The target is a phage protein with this sequence: MKHKLLKIANDLNTLIIYSKENVECSFETGVCEDEVILFFHHYSDEYNTEVKNILFAEYHTSEALHDKFELAKKVIKGECLIDE

The starting binder is a nanobody: QVQLVESGGGLVQAGGSLRLSCAVSGRTLYIVYMGWFRQAPGKEREFVATILTRPGNTLYADSVKGRFTISRDTAKNMVFLQMNSLKIEDTALYYCAVGNADSYGGFIRGSDVDYWGQGTQVTVSS

Backbone model:
């Protein structure tokens, strides 16, 4: 599981760093009690909270992680908001 | 899984202050939203305030903005609601509420909530 989370983190950070879109986001890697957690943050005035998150956790299925990863990629590319 | 215990409710005169507390225990690692809802007699439960654990942004209902402040103690897994300049219309049962990251709706509707507390009564008298 941690290998999948590492690949997601590296791929998303690459997309964020080299993005040509004017999209404000950040990425956070956390560890708690030997459990890895990843947060993708997207900042937009269209959100009531001005920020929304995508969580990637070790308990997520591979299918859920894939869907979350594809959503994060679309958001980084400026194609949608979280929950669109 | 997650248990919520509210405290700090009571009777207060209009213009007074109260501070509500909520202790959050159990499997809290993935809790992203913490907040407060309230329900007055004969009314539907309504959003009051929310705080995101990451990065800590807050959101308030218009009716309480400038009077209420939500905050948290990360080390103790607690969330607080400081209620100042209380009005008679603030009288309600106040619920602590939490949700995980899959609650994308901004945590302003009851359907966004994963876990509810039992509620603590706030009564504002004239």
């Amino acid at each position: 599981m941690k290998h999948k989370l590492l690949k997601i983190a590296n791929d998303l950070n690459t997309l964020i760093i080299y993005s040509k879109e004017n999209v404000e986001c950040s990425f956070e890697t956390g560890v708690c009690e030997d459990e890895v957690i990843l947060f993708f943050h997207h900042y937009s005035d269209e959100y009531n909270t001005e920020v929304k998150n995508i969580l990637f956790a070790e308990y997520h299925t591979s299918e859920a992680l894939h869907d979350k990863f594809e959503l994060a990629k679309k958001v980084i590319k400026g194609e949608c908001l979280i929950d669109e | 899984q997650v248990q919520l215990v509210e405290s700090g409710g009571g009777l207060v005169q209009a213009g007074g202050s109260l501070r509500l507390s909520c202790a959050v225990s159990g499997r809290t690692l993935y809790i992203v939203y913490m907040g407060w809802f309230r329900q007055a007699p004969g009314k539907e439960r309504e959003f009051v305030a929310t705080i995101l654990t990451r990065p800590g942004n807050t959101l308030y209902a218009d009716s309480v903005k400038g009077r209420f402040t939500i905050s948290r103690d990360t080390a103790k897994n607690m969330v607080f609601l400081q209620m100042n300049s209380l009005k008679i219309e603030d009288t309600a049962l106040y619920y602590c509420a939490v949700g995980n990251a899959d609650s994308y709706g901004g945590f302003i509707r009851g359907s966004d909530v994963d876990y509810w507390g039992q509620g603590t009564q706030v009564t504002v008298s004239s």

The site spans several target strands and their neighboring loops, with helical Lys68 and Leu71 alongside. At the start, the binder's CDR1 lies over target Cys32, Ile37 and Tyr59, CDR2 runs from Glu28 to the Asn48–Val51 stretch, and CDR3 reaches Lys68 and Asp83. Residues are numbered sequentially along each chain, without an antibody scheme. Every structure and outcome here is a prediction from modeled complexes, not a measurement.

Each mutant of the binder is compared with the parent sequence, the best design so far.

## Positions 32 and 54

What happens with Val32→Ile + Arg54→Asn? Predicted affinity is lower, and the mutant has no reliable placement on the target. In the parent, CDR1's Val32 only grazes target Phe39 and Asn53, while CDR2's Arg54 forms a salt bridge with target Glu28. Short, neutral asparagine cannot supply that charge, a plausible cause, though the bulkier isoleucine may contribute.

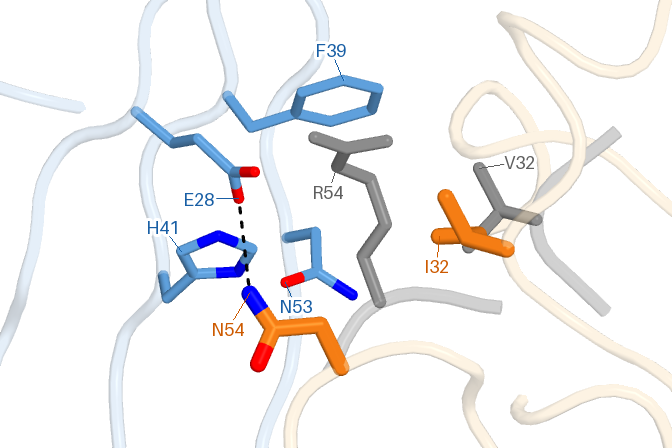
Arg54→Asn + Val32→Ile near target Glu28, Phe39, His41 and Asn53, with old side chains gray, new ones orange and target residues blue. Only one of the repeated predictions is pictured each time, with dashes for its possible hydrogen bonds; the description keeps to bonds found in a majority of the models.

## Positions 29 and 109

How does Leu29→Ser + Arg109→Asp fare? It ranks about level, and the parent stays. In CDR1, Ser29 keeps leucine's contact with target Cys32 but gives up Ile37, and binder Tyr104 loses its backbone hydrogen bond to target Lys52. Neither residue at CDR3 position 109 engages the target steadily, which may explain why a charge reversal is tolerated here.

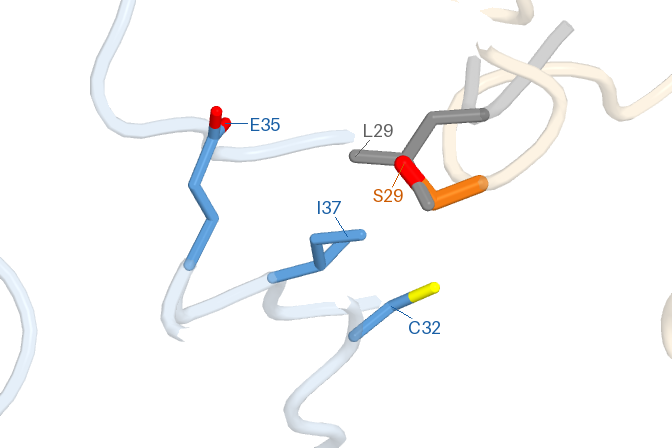
Leu29→Ser beside target Cys32, Glu35 and Ile37.

## Positions 52 and 54

Does CDR2 suit the aromatic pair Leu52→Trp + Arg54→Tyr? This mutant is expected to be a weaker binder, and its position is uncertain. Leu52 rests against target Thr49, where tryptophan may be too large. Tyrosine could in principle cover target Phe39 as Arg54 does, but offers Glu28 no positive charge.

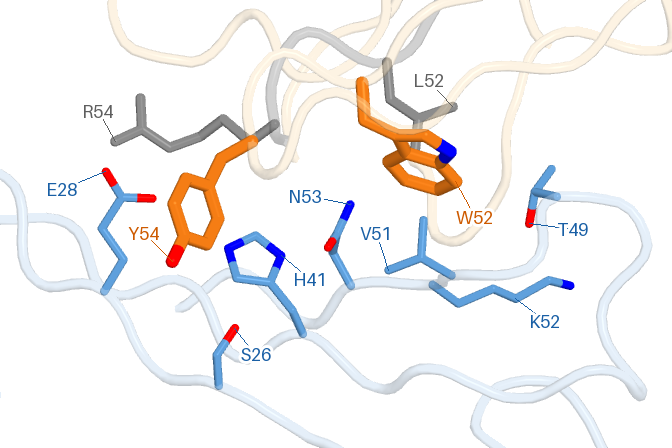
Arg54→Tyr + Leu52→Trp among target Glu28, His41, Thr49, Val51 and Asn53.

## Positions 30 and 101

What about two valines, Tyr30→Val + Ala101→Val? The mutant ranks lower and finds no convincing fit. CDR1's Tyr30 hydrogen-bonds to target Glu35 and lies across Ile37, Leu55, Ala57 and Tyr59; valine has neither its reach nor a polar group. CDR3's Ala101 already touches target Leu55, so extra bulk there could also interfere.

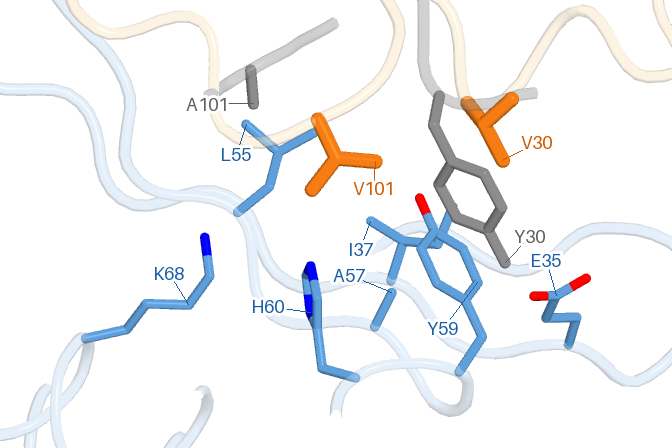
Tyr30→Val + Ala101→Val near target Glu35, Ile37, Leu55, Tyr59 and Lys68.

## Positions 102 and 105

How does CDR3 respond to Asp102→Asn + Gly105→Ser? Predicted affinity falls, with no well-defined complex. Asparagine keeps the shape of Asp102 but removes the charge that pairs with target Lys68. Gly105 merely brushes target Lys52 and Asp83, though replacing glycine may also restrict the loop's backbone.

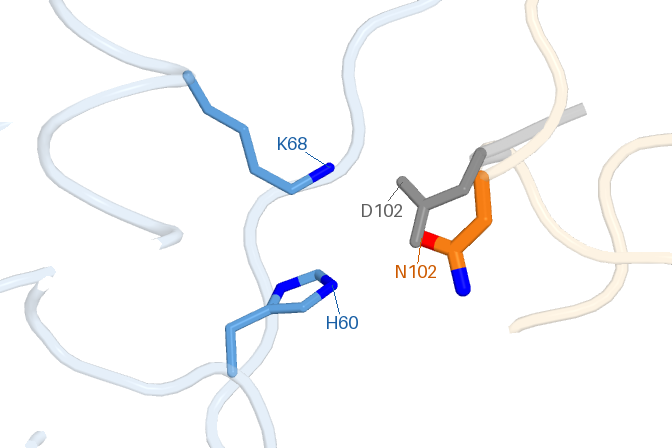
Asp102→Asn beside target His60 and Lys68.

## Positions 30 and 59

Where does Tyr30→Thr + Leu59→Val land? It ranks lower, and the model cannot place it with confidence. Threonine retains a hydroxyl, but probably too near the backbone to reach target Glu35. In CDR2, valine shortens a side chain that leans on target Asn48 and Thr49, so either mutation could be responsible.

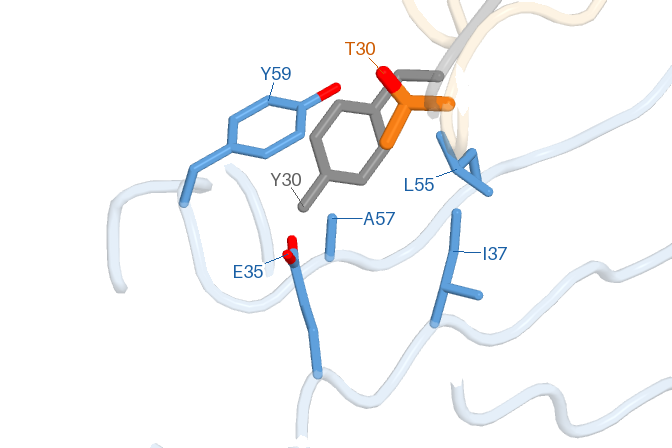
Tyr30→Thr near target Glu35, Ile37, Leu55, Ala57 and Tyr59.

## Positions 57 and 106

And two new tyrosines, Asn57→Tyr + Gly106→Tyr? A weaker binder is expected, with its orientation unresolved. CDR2's Asn57 hydrogen-bonds to the backbone of target Thr49 and sits against Val51, an arrangement a long ring is unlikely to reproduce. CDR3's Gly106 has no stable contact to lose, but tyrosine might crowd its surroundings.

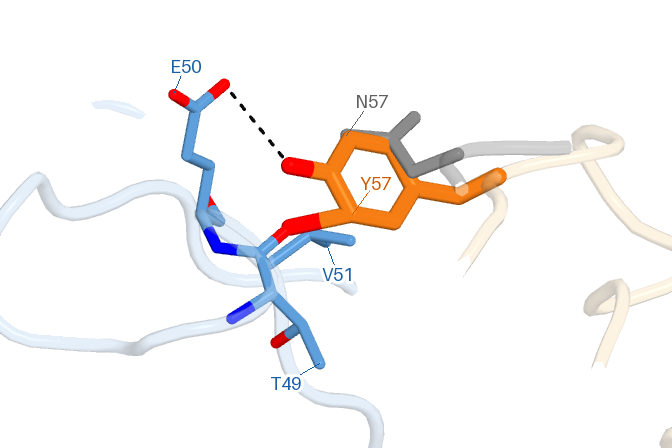
Asn57→Tyr beside target Thr49, Glu50 and Val51.

## Positions 29 and 55

What comes of Leu29→Phe + Pro55→Val? Predicted affinity is higher, and this mutant becomes the parent sequence. Phe29 keeps target Cys32 and Ile37 and extends over Gly30 and Val31, as a broad ring can on a nonpolar strand surface. In CDR2, Val55 meets target His41, whereas proline touched Val51.

Binder Ala101 also shifts from target Leu55 to Asn53, and binder Arg54 loses its backbone hydrogen bond to that asparagine. The wider packing probably helps, but the two mutations share the credit.

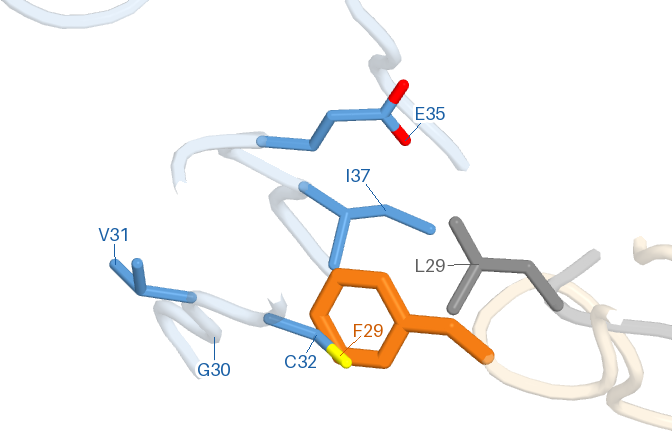
Leu29→Phe beside target Gly30, Val31, Cys32, Glu35 and Ile37.

## Positions 27 and 29

What does Arg27→Asn + Phe29→Leu do in CDR1? The mutant ranks lower. Arg27 forms salt bridges with target Glu33 and Glu35 in the parent, whereas Asn27 only skims Glu35. Leu29 touches target Cys32, Glu35 and Ile37 but leaves Gly30 and Val31 uncovered. Both lost charge pairing and reduced coverage plausibly matter.

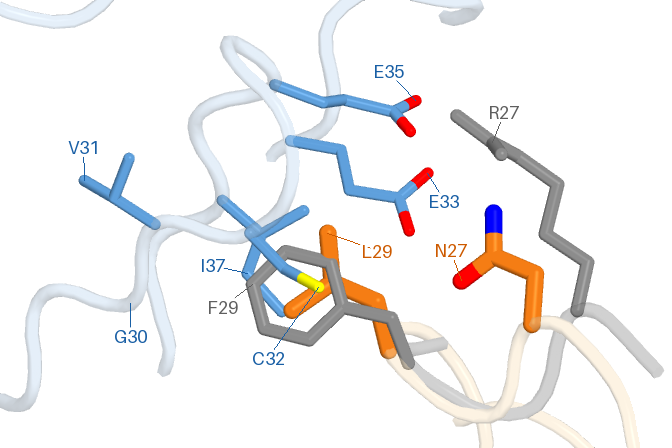
Phe29→Leu + Arg27→Asn near target Gly30, Val31, Cys32, Glu33, Glu35 and Ile37.

## Positions 52 and 102

How do the hydrophobic replacements Leu52→Phe + Asp102→Leu perform? Predicted affinity is far lower, and no dependable binding geometry emerges. The parent's Asp102 now hydrogen-bonds to target His60 as well as pairing with Lys68, and leucine's side chain can do neither. A ring at binder position 52 may again fit poorly against target Thr49.

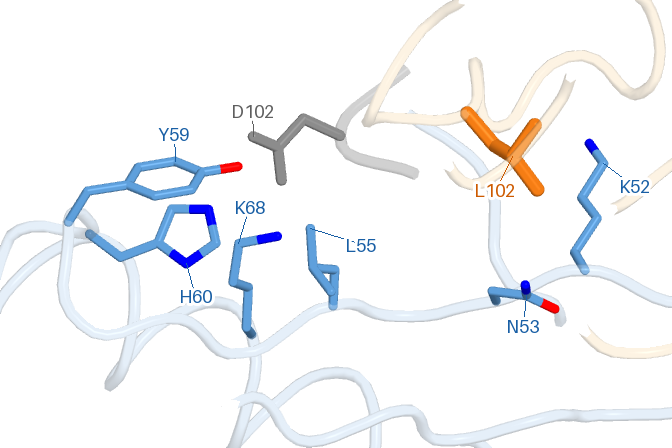
Asp102→Leu, laid onto the parent's pose, near target Leu55, Tyr59, His60 and Lys68.

## Positions 57 and 109

What follows from the conservative-looking Asn57→Asp + Arg109→Lys? This mutant is expected to bind more weakly, and its placement is in doubt. Aspartate lacks the amide donor that Asn57 may offer the target's Thr49 backbone, and adds negative charge near target Glu50. In this parent Arg109 forms a salt bridge with target Glu84, which the shorter lysine might not maintain.

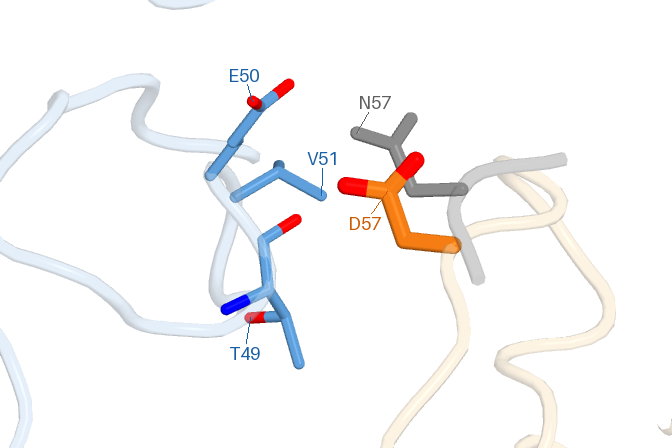
Asn57→Asp beside target Thr49, Glu50 and Val51.

## Positions 30 and 57

How does Tyr30→Leu + Asn57→Thr compare? It ranks lower, again without a trustworthy complex. Leucine is hydrophobic but cannot replace the hydrogen bond from Tyr30 to target Glu35. Threonine is polar, yet its short, branched shape may miss the backbone of target Thr49, which Asn57 reaches.

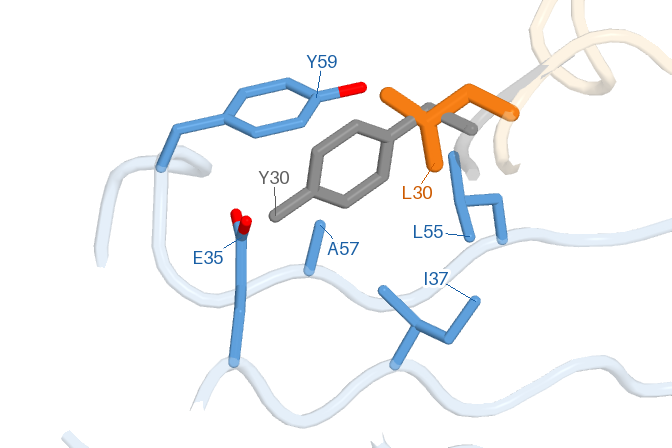
Tyr30→Leu near target Glu35, Ile37, Leu55, Ala57 and Tyr59.

## Positions 59 and 99

What is the effect of Leu59→Phe + Gly99→Ser? A stronger binder is expected, and both mutations carry forward. Phe59 lies against the same target residues as leucine, Asn48 and Thr49, perhaps covering them more fully. CDR3 position 99 has no lasting target contact before or after.

Elsewhere, binder Val32 takes over from Ala101 against target Asn53, and binder Tyr104 gains contact with target Ile54. These small shifts do not clearly explain the gain.

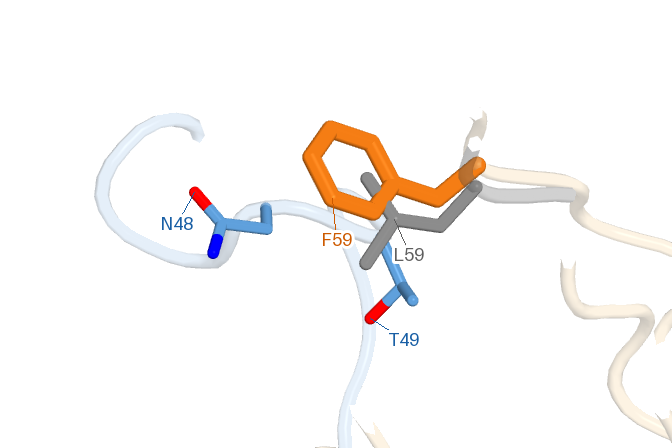
Leu59→Phe beside target Asn48 and Thr49.

## Positions 33 and 59

Where does Tyr33→Asp + Phe59→Leu rank? It ranks lower than the parent. CDR1's Tyr33 lightly touches target Thr49, Val51 and Lys52, while Asp33 holds no regular contact; Leu59 still meets target Asn48 and Thr49.

Binder Val32 and Ala101 move onto target Leu55, and Ala101 gains a backbone hydrogen bond to Lys68. However, binder Asn100 and Tyr104 lose their hydrogen bonds to target Tyr59 and Lys52. The result is consistent with a preference for Phe59 without isolating it.

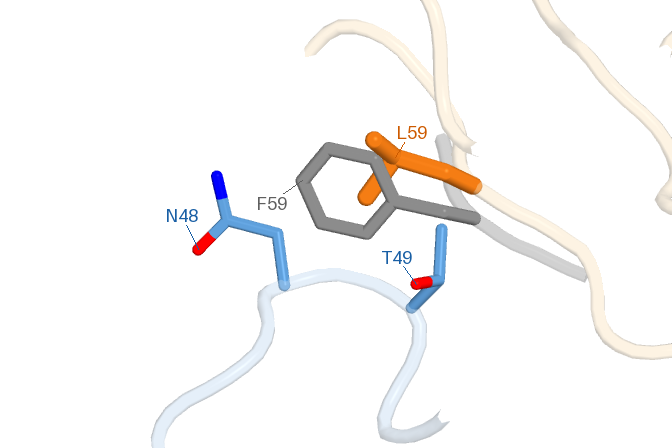
Phe59→Leu beside target Asn48 and Thr49.

## Positions 54 and 109

What happens when two arginines change, Arg54→Met + Arg109→Lys? Predicted affinity is much lower. Met54 preserves the packing against target Phe39 and His41 and still touches Glu28, but the salt bridge is gone. Lys109 keeps its charge yet no longer holds target Glu84. A new hydrogen bond from binder Asp102 to target Tyr59 does not compensate, suggesting that packing cannot substitute for these charge pairs.

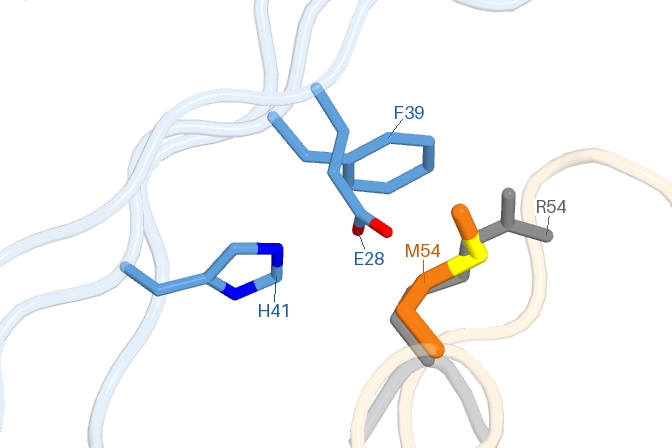
Arg54→Met beside target Glu28, Phe39 and His41.

## Positions 30 and 106

What results from Tyr30→Asn + Gly106→Asp? This mutant is expected to be a far stronger binder and becomes the parent sequence. Asn30 gives up tyrosine's broad packing and its bond to target Glu35, but hydrogen-bonds to and rests against target Tyr59, while binder Asn100 loses its own bond to that residue. Gly106 only grazed target Thr49 and Lys52; Asp106 hydrogen-bonds to Asn48 and lies against Lys52, whose positive charge may suit it.

So binder position 30 does not require a ring. An amide may make a bond that valine, threonine and leucine cannot, although Asp106 could account for much of the gain.

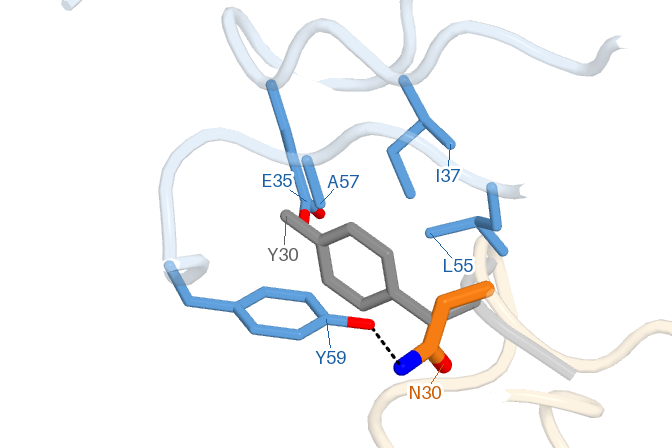
Tyr30→Asn near target Glu35, Ile37, Leu55, Ala57 and Tyr59.

## Positions 27 and 103

How does Arg27→Val + Ser103→Tyr fare? It ranks far lower, with no credible placement. Valine cannot form the salt bridge that Arg27 makes with target Glu35. CDR3's Ser103 only brushes target Glu84, and a large ring there might disturb its binder neighbors, Asp102 and Tyr104.

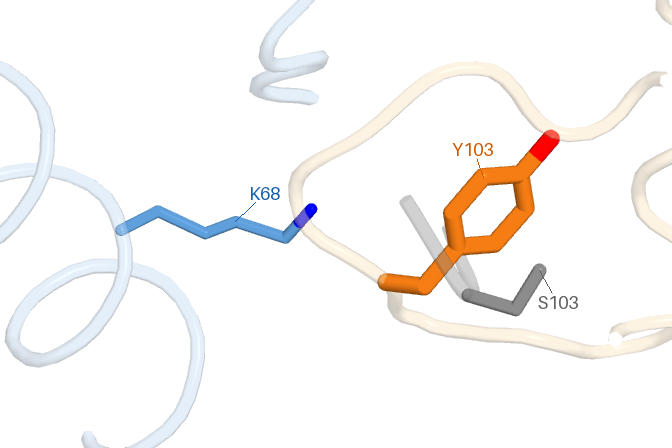
Ser103→Tyr near target Lys68.

## What this target wants

The best design carries Leu29→Phe + Tyr30→Asn + Pro55→Val + Leu59→Phe + Gly99→Ser + Gly106→Asp. It ranks far higher than the start, and its predicted interface is confident.

Its sequence is: QVQLVESGGGLVQAGGSLRLSCAVSGRTFNIVYMGWFRQAPGKEREFVATILTRVGNTFYADSVKGRFTISRDTAKNMVFLQMNSLKIEDTALYYCAVSNADSYGDFIRGSDVDYWGQGTQVTVSS

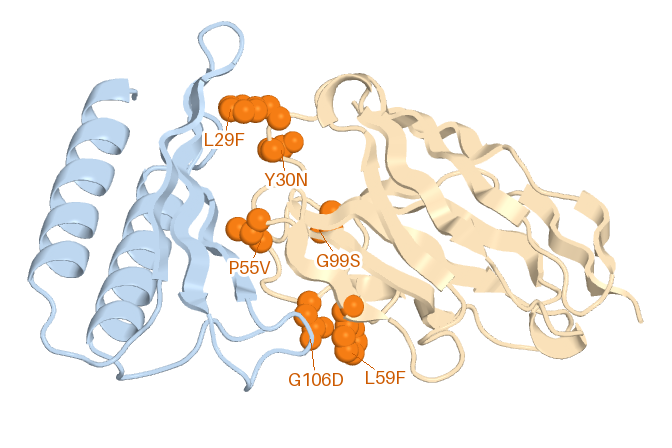
The final complex, with the target pale blue, the binder pale orange and side chains that differ from the start as orange spheres.

The predictions favor complementary charges: binder Arg27, Arg54 and Asp102 facing target Glu35, Glu28 and Lys68, respectively. Every mutant replacing one of them ranks lower, though always with a second mutation. Binder Arg109 pairs with target Glu84 in the later designs, where binder Asp112 also brings a like charge close to that glutamate.

For packing, they favor binder Phe29 over target Gly30–Cys32 and Ile37, Phe59 on target Asn48 and Thr49, and Tyr104 on target Leu71 and Ile82–Glu84. Smaller aliphatic side chains serve at binder Val32, Leu52 and Val55. Compact polar groups supply hydrogen bonds: binder Asn30 to target Tyr59, Asn57 to the target's Thr49 backbone, and Asp106 to target Asn48.

With the caution that paired mutations require, the predictions argue against neutralizing those charges, swapping Arg109 for lysine, replacing Asn57, putting valine, threonine or leucine at binder position 30, or adding rings at binder positions 52, 103 and 106.